# Tuning a minibinder against a Paracoccus DUF4440 protein

The starting design is a minibinder of 64 residues, modelled against a DUF4440 domain-containing protein from Paracoccus. Every structure and every effect described here comes from computation, not measurement.

Target sequence: MADELWREEREFWLAGVAEAARKLDGSCLMAFASKGIMNRAAVVAALQSAPRWQEVTLADRASIETDEVCVLAYHATARRAGADTYRALCTTTWIRRAGDWRILQHQQTPV

Starting binder: NEAYDKFTPGEKRLVERLARIMSAKGLSPEEARERIRRALRAQPIGFTDEEVEVLVEEAMRRMQ

Co-folded model of the target and the binder:
Amino acid sequence: MADELWREEREFWLAGVAEAARKLDGSCLMAFASKGIMNRAAVVAALQSAPRWQEVTLADRASIETDEVCVLAYHATARRAGADTYRALCTTTWIRRAGDWRILQHQQTPV
Amino acid sequence: NEAYDKFTPGEKRLVERLARIMSAKGLSPEEARERIRRALRAQPIGFTDEEVEVLVEEAMRRMQ
């Protein structure tokens, strides 16, 4: 279960917009240092305007899991062409909705 | 200038910070532009290429 969600977490960073958007709960909220607090629609719109990450490593992994909720915490290192390496401490809350896992909350704190 | 006014306060603070950091390094204008561009392209969710150039020029203006 956690291994599946760690794979889904990595895919959220790397996937194209349509696949990334399918992982988001309808009520999801995300927080990014320069972009602020974003709901699902704002996240999807922002993902459409910029290139996706080409590589990511999820390190220092920790998780807390119940039947309905999984919180992932980790140190991300991400790269894409023409950009400095990006590093952040991250949390993501995955929730189970009708048998499917969806992102309810995500935050990146750049380090 | 009008294009810059539309960015969020957080994005503007990022530009101000980049200008301060790059001013301290004694870089040529071309070197400063490239480093700022690379830092902006590393932002999560990101910017379009057009947006990156608007922010680069504002950071350069603030360095002067």
């Amino acid at each position: 279960m956690a291994d599946e969600l760690w794979r889904e977490e990595r895919e959220f960073w790397l996937a194209g917009v349509a696949e990334a958007a399918r992982k988001l709960d309808g009520s999801c909220l995300m927080a990014f240092a320069s972009k602020g607090i974003m709901n699902r629609a704002a996240v999807v719109a922002a993902l459409q305007s910029a290139p996706r990450w080409q590589e990511v490593t999820l390190a220092d992994r920790a998780s807390i899991e119940t039947d309905e909720v999984c919180v992932l915490a980790y140190h991300a290192t991400a790269r894409r062409a023409g950009a400095d390496t990006y590093r952040a401490l991250c949390t993501t809350t995955w929730i189970r909705r009708a048998g499917d896992w969806r992102i309810l909350q995500h935050q990146q704190t750049p380090v | 200038n009008e294009a810059y006014d539309k960015f969020t306060p957080g994005e503007k603070r990022l530009v101000e910070r980049l200008a301060r950091i790059m001013s301290a390094k004694g870089l040529s204008p071309e070197e400063a532009r490239e480093r700022i561009r690379r830092a902006l392209r590393a932002q999560p969710i990101g910017f379009t290429d057009e947006e990156v150039e608007v922010l680069v020029e504002e950071a350069m203006r603030r360095m002067q």

The binder sits mainly against two target loops, one spanning F32 to K35 and the other R80 to D84. Binder T8, just before helix 1, hydrogen bonds to the backbone of target S34, and E11 in that helix forms a salt bridge with target K35. From helix 2, binder R38, R41, A42 and Q43 meet the second loop. Beyond that helix, a binder loop lays P44 against target F32 and Y86, and I45 against target F32, K35, A46 and L47.

Each mutant carries one or two swaps in the binder and is compared with the template, meaning the best design up to that point.

## 1. A42->L

If A42->L is introduced, the predicted verdict for binding is severe impairment. In the template, this alanine near the end of helix 2 rests against target D84. With leucine, no reliable bound arrangement emerges. The likely reason is that a methyl group fits here, whereas a larger, branched side chain crowds the target loop. The template stays as it is.

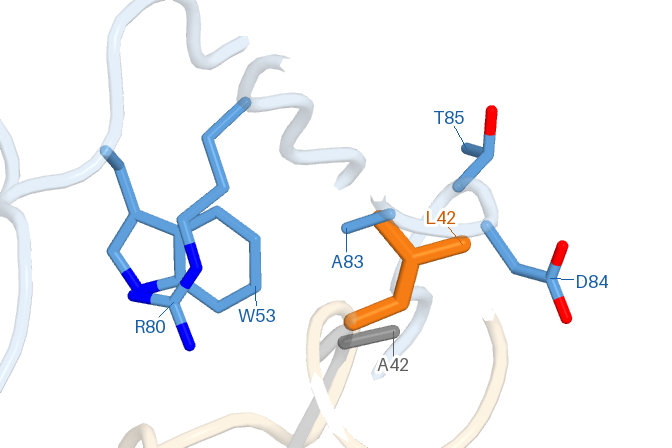
A42->L overlaid on the template's pose near target R80, A83 and D84, with the old side chain gray, the new one orange and target residues blue. Dashes in these pictures mark polar contacts in a single prediction; the text goes by what most predictions agree on, which may be fewer bonds.

## 2. Q43->E and D49->E

The modelled interface with Q43->E and D49->E is better than that of the template. Position 43, at the end of helix 2, keeps its backbone hydrogen bond to target R80 and gains a hydrogen bond to target S34, for which a carboxylate is a good acceptor. Position 49, in helix 3, makes no lasting target contact in either form. Meanwhile, binder I45 leaves target L47, and binder G46 loses its backbone bond to target K35.

The new bond is a plausible source of the gain, although the two swaps are not tested apart. Both enter the template.

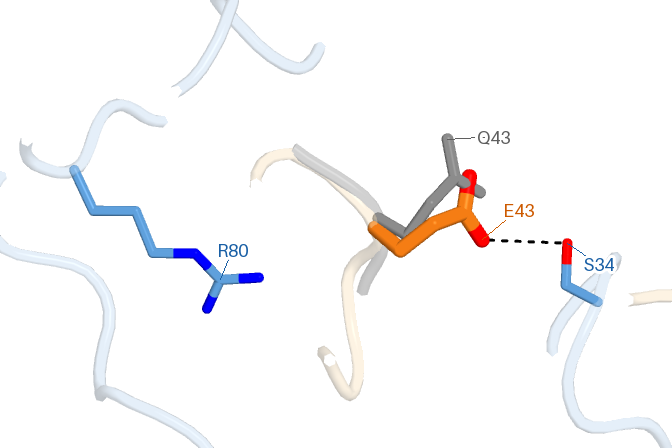
Q43->E with target S34 and R80.

## 3. R38->N and P44->V

With R38->N and P44->V, the binder is predicted to grip the target far worse, and it has no dependable placement. The template's R38 lies along target G82 and A83 and holds target D84 through both a backbone hydrogen bond and a salt bridge. Asparagine lacks the reach and charge to reproduce all this. Valine, for its part, replaces the rigid proline that rests on target F32 and Y86. Either change could be responsible, and neither is kept.

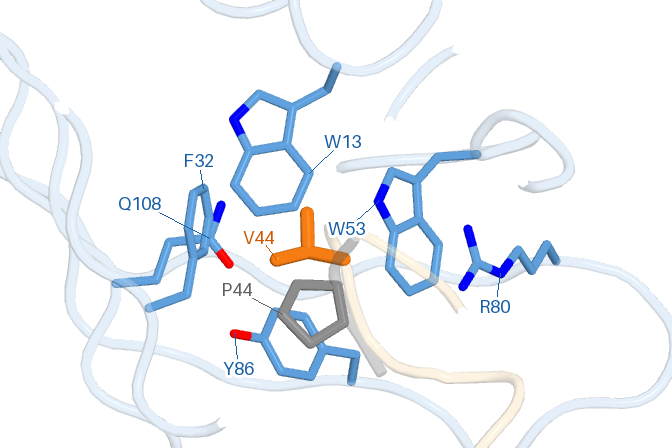
P44->V among target residues including F32, W53 and Y86.

## 4. F47->R and T48->N

The computed effect of F47->R and T48->N on binding is roughly neutral. Binder F47 only grazes the target around K35 and S49 to P51. Arginine lies against target K35 but brings two positive charges close together. N48 trades threonine's packing on target S49 for a hydrogen bond between their backbones. Elsewhere, binder T8 meets target K35 and binder I45 regains target L47. Gains and costs may cancel, and the template is unchanged.

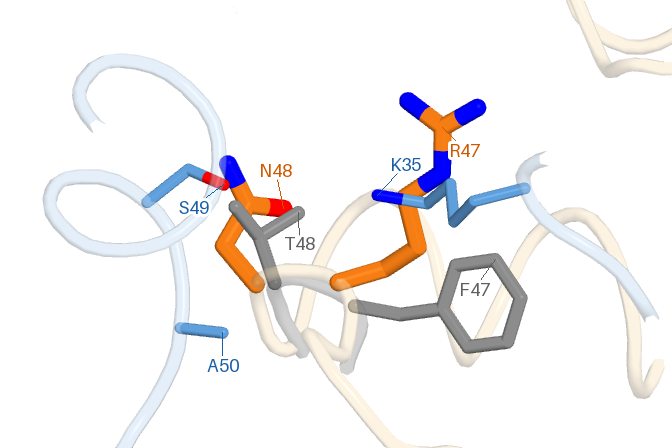
F47->R and T48->N with target K35, S49 and A50.

## 5. G10->F and R38->D

If G10->F and R38->D are introduced, binding is expected to suffer badly. No convincing complex is found. G10, in helix 1, sits just within reach of target A33 and S34, where a phenyl ring may not fit. Aspartate at 38 puts a negative charge where arginine pairs with the negative target D84. Crowding and repulsion are both reasonable explanations, and both swaps are dropped.

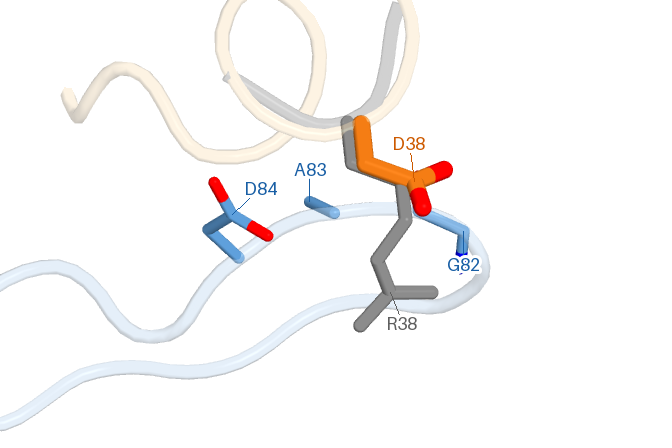
R38->D overlaid on the template's pose, with target G82, A83 and D84.

## 6. F47->I

For F47->I, the modelled interface improves on the template's. Like phenylalanine, isoleucine only brushes target K35, S49 and A50. The differences lie in its neighbours: binder G46 makes backbone hydrogen bonds to target K35 and A46, and binder I45 exchanges contact with target M38 for target L47. The swap therefore seems to act indirectly, perhaps by letting the binder loop settle differently. I47 joins the template.

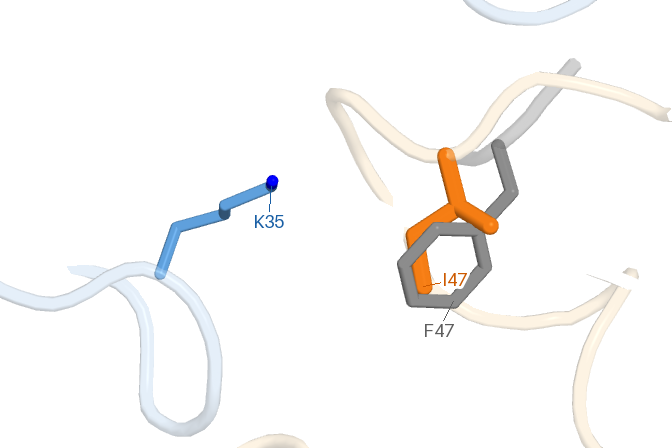
F47->I beside target K35.

## 7. E11->I and R41->E

With E11->I and R41->E, the predicted grip is much weaker, and the binder's position becomes uncertain. Isoleucine cannot make E11's salt bridge with target K35. R41 lies over target G82 and A83 and donates a hydrogen bond to the G82 backbone, which a charged glutamate side chain cannot do. Since the mutant disturbs contacts with both target loops, the loss cannot be assigned to one swap. Neither is retained.

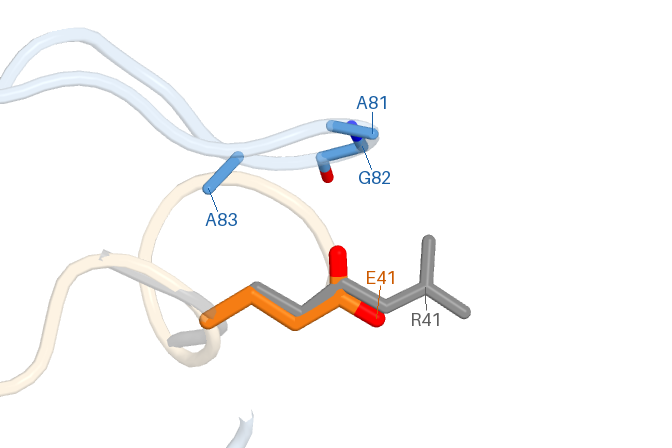
R41->E overlaid on the template's pose, with target A81, G82 and A83.

## 8. P44->A and T48->N

The predicted effect of P44->A and T48->N on binding is positive. Alanine gives up proline's packing on target F32 and Y86 and just reaches target S34, while N48 has only slight contact with target S49. The backbones of binder E43 and I45 now hydrogen bond to target S34, and I45 itself lies against target F32 and Y86. E43's earlier bond to S34 goes, as does the packing of binder E11 on target K35 and binder R41 on target G82.

Removing the proline ring plausibly frees the backbone to fit against the target loop. Both swaps are carried forward.

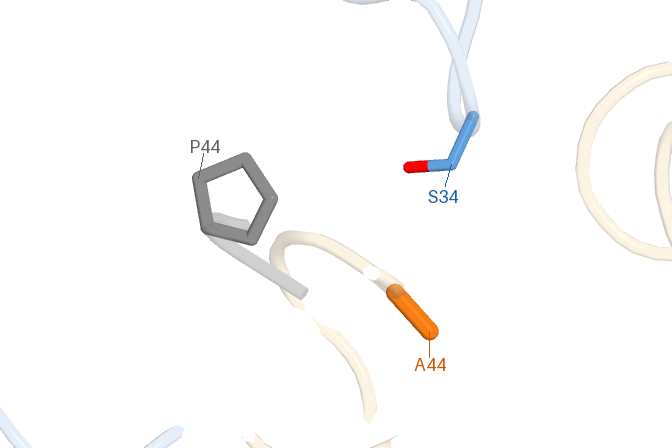
P44->A near target S34, with the previous binder overlaid on the new pose.

## 9. A42->L and I47->R

If A42->L and I47->R are introduced, the computed verdict is a large loss of binding. No trustworthy pose remains. Leucine again replaces the small residue resting on target D84, and arginine adds positive charge near target K35. A42->L alone is very damaging in mutant 1, whereas mutant 4 tolerates R47, so leucine is the likelier cause. The template stands.

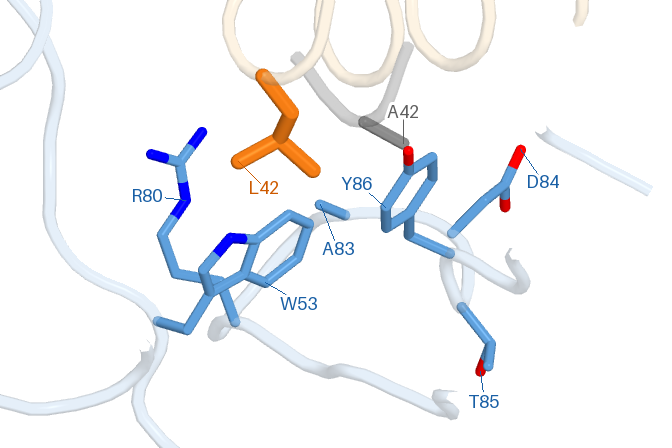
A42->L with nearby target residues including R80, D84 and Y86.

## 10. R41->N and N48->D

The modelled interface with R41->N and N48->D is worse than the template's. N41 preserves the hydrogen bonds to target R80 and G82 and lies against both residues as well as target A83. D48 grazes target S49 just as asparagine does, and binder A42 gains contact with target Y86. These contacts do not explain the decline. The shift toward negative charge may matter, but that is conjecture. The mutant is set aside.

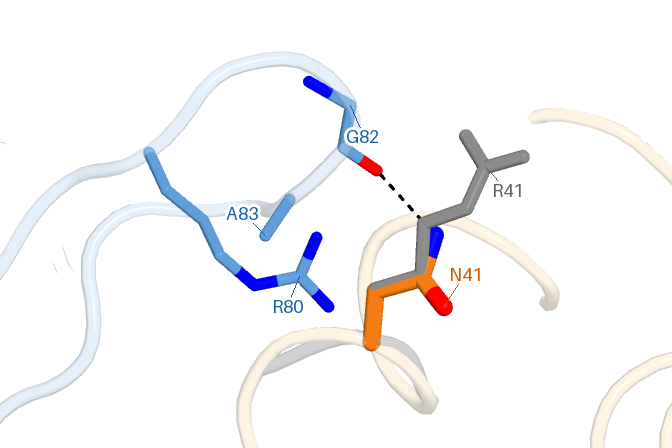
R41->N with target R80, G82 and A83.

## 11. I45->T

With I45->T, the binder is expected to hold the target far less well. Isoleucine packs against the aromatic target residues F32 and Y86. Threonine keeps F32 and the backbone bond to target S34, but touches target K35 in place of Y86. Binder E43 loses its backbone bond to target S34, while binder E11 gains one.

Both side chains branch at the beta carbon, but threonine is smaller and polar. This single swap thus suggests that the aromatic patch needs a substantial hydrophobic partner. I45 stays.

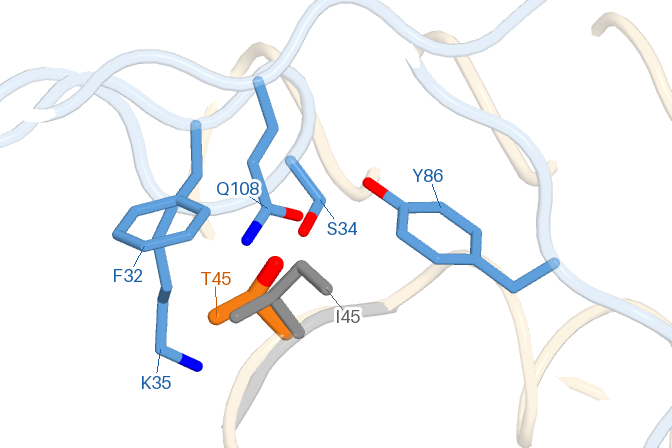
I45->T among target residues including F32, S34, K35 and Y86.

## 12. N48->T

The computed effect of N48->T on binding is about neutral. Restoring threonine brings back closer packing on target S49, and binder E43 picks up contact with target Y86, without evident benefit. This reversal also suggests that the gain in mutant 8 comes mainly from P44->A. The template keeps N48.

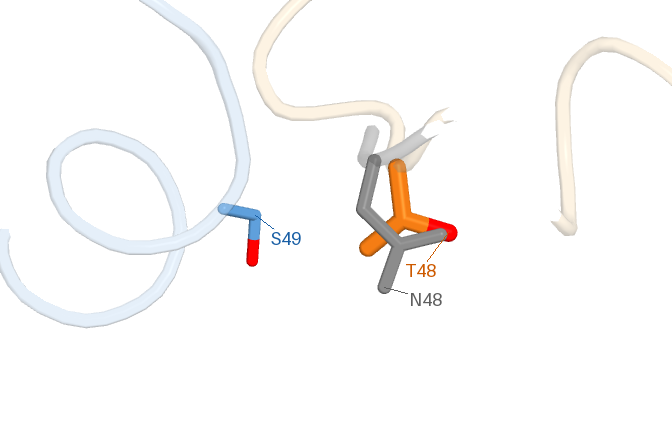
N48->T beside target S49.

## 13. A39->P and N48->H

If A39->P and N48->H are introduced, the prediction is a sharp drop in binding. The complex has no well-defined arrangement. The original residues make only light contact, A39 with target D84 and N48 with target S49. However, position 39 lies within helix 2, where proline removes a backbone hydrogen bond donor and tends to cause a kink. That makes proline a suspect, though this pair cannot exclude histidine. Both are discarded.

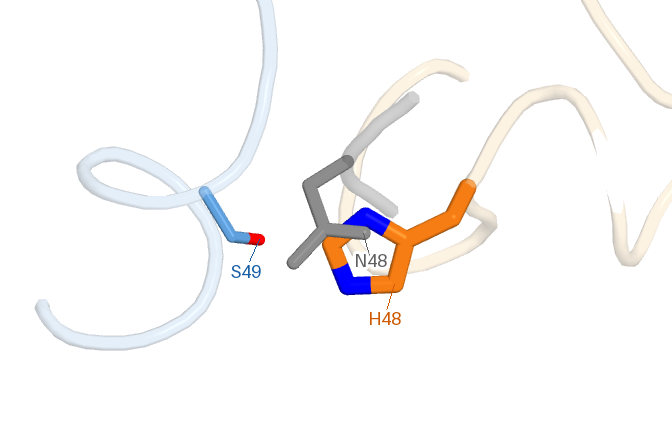
N48->H beside target S49.

## 14. T8->P and R13->E

For T8->P and R13->E, the modelled interface falls far below the template's. T8 hydrogen bonds to the backbone of target S34 and leans on target K35, while R13 skims target A33. Neither replacement keeps a stable target contact, and the binder shifts position. Proline cannot donate a hydrogen bond, which may release this end of the interface, but the charge reversal at 13 could also contribute. The template is retained.

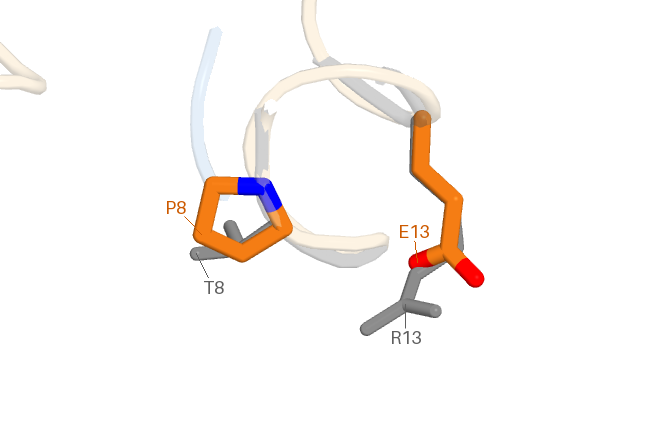
T8->P and R13->E, with the previous binder overlaid on the new pose and no target residue close enough to draw.

## 15. R38->M and E43->Q

With R38->M and E43->Q, the computed grip is much poorer. Methionine preserves packing on target A83 and the backbone bond with target D84. It loses the salt bridge, the hydrogen bond to A83 and contact with target G82. Q43 merely brushes target S34 and Y86, without E43's backbone bond to S34, and binder T8 slips off target K35.

A long side chain at 38 may be insufficient without arginine's charged tip, although the swap at 43 clouds that inference. Neither is adopted.

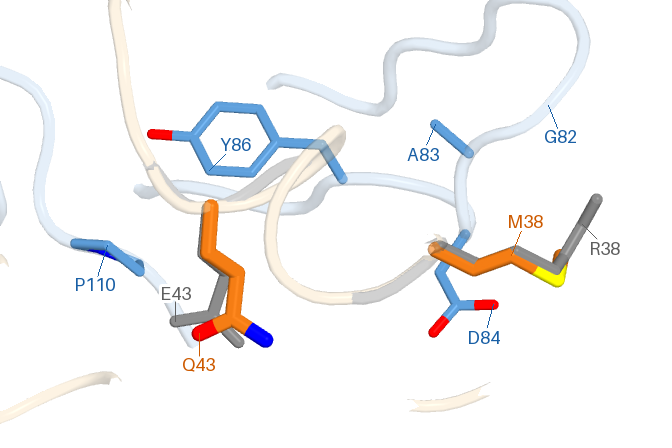
R38->M and E43->Q with target residues including A83, D84 and Y86.

## 16. A39->P

The predicted effect of A39->P on binding is strongly negative. Proline grazes target D84 much as alanine does, so direct contact does not account for the loss. Strain in helix 2, between the contacts made by binder R38 and R41, is the more likely cause. This swap alone could also account for mutant 13. Alanine remains.

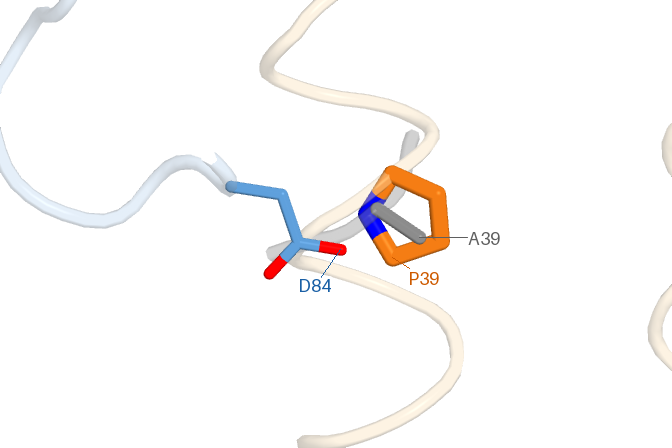
A39->P beside target D84.

## 17. E11->D and I47->T

If E11->D and I47->T are introduced, binding is predicted to change little. Although shorter, D11 keeps the salt bridge with target K35, packs against target S34 and K35, and adds a backbone bond with S34. T47 hydrogen bonds to target K35, which also gains packing and a backbone bond from binder I45. Preserving the negative charge at 11 may explain the tolerance, but the added contacts bring no clear advantage. The template is unchanged.

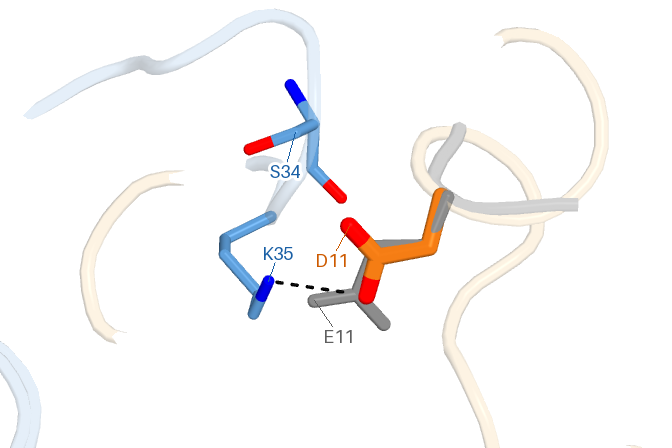
E11->D with target S34 and K35.

## 18. R41->K and A44->K

The modelled interface with R41->K and A44->K is far worse than the template's, and no credible pose is obtained. Lysine at 41 keeps the charge but lacks arginine's flat, multi-donor tip for engaging the target backbone around G82. Lysine at 44 puts a long, positive side chain beside target S34, not far from target K35. Either could disrupt the fit, and neither is kept.

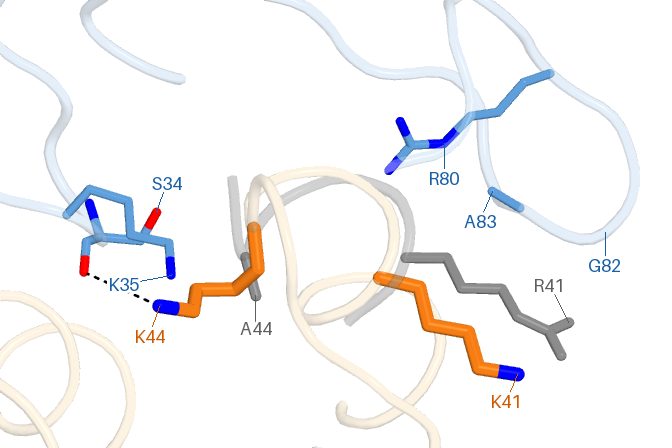
R41->K and A44->K with target S34, K35, R80, G82 and A83.

## The resulting design

The best design overall is mutant 8, which carries Q43->E, P44->A, F47->I, T48->N and D49->E. It is predicted to bind far better than the starting design, and its interface is modelled with confidence.

Final binder: NEAYDKFTPGEKRLVERLARIMSAKGLSPEEARERIRRALRAEAIGINEEEVEVLVEEAMRRMQ

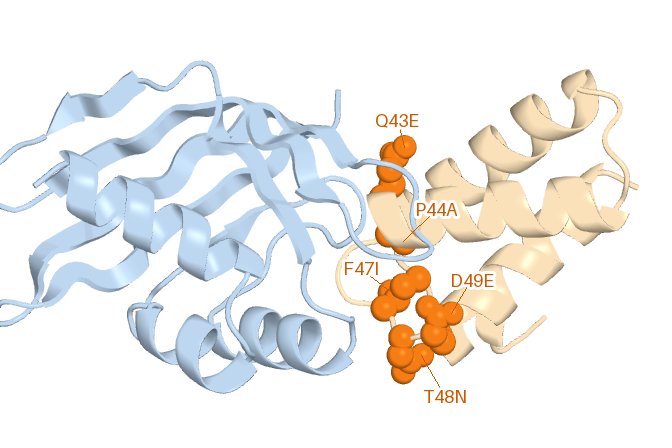
The final complex, with the target pale blue, the binder pale orange and side chains that differ from the start as orange spheres.

## What this target wants from a binder

The predictions favor a binder that holds both target loops and covers the aromatic patch of target F32 and Y86. The clearest side-chain preferences are a sizeable hydrophobic residue, isoleucine, at binder position 45 and a small one, alanine, at 42.

Along the target loop from R80 to D84, the favored binder has arginine at 38 to pair with target D84 and arginine at 41 to bond to the target backbone. At target S34 and K35, it has a hydrogen bond donor at 8, an acidic residue at 11, glutamate at 43 and alanine at 44, with the backbones of 43 and 45 bonding to S34. These preferences are less certain because they come from paired swaps. Binder positions 47 and 48 appear more tolerant, though isoleucine is favored over phenylalanine at 47.

The predictions argue against leucine's bulk at binder position 42, a small polar residue at 45 and proline within helix 2 at 39. More tentatively, they discourage removing the charges that pair with target K35 and D84.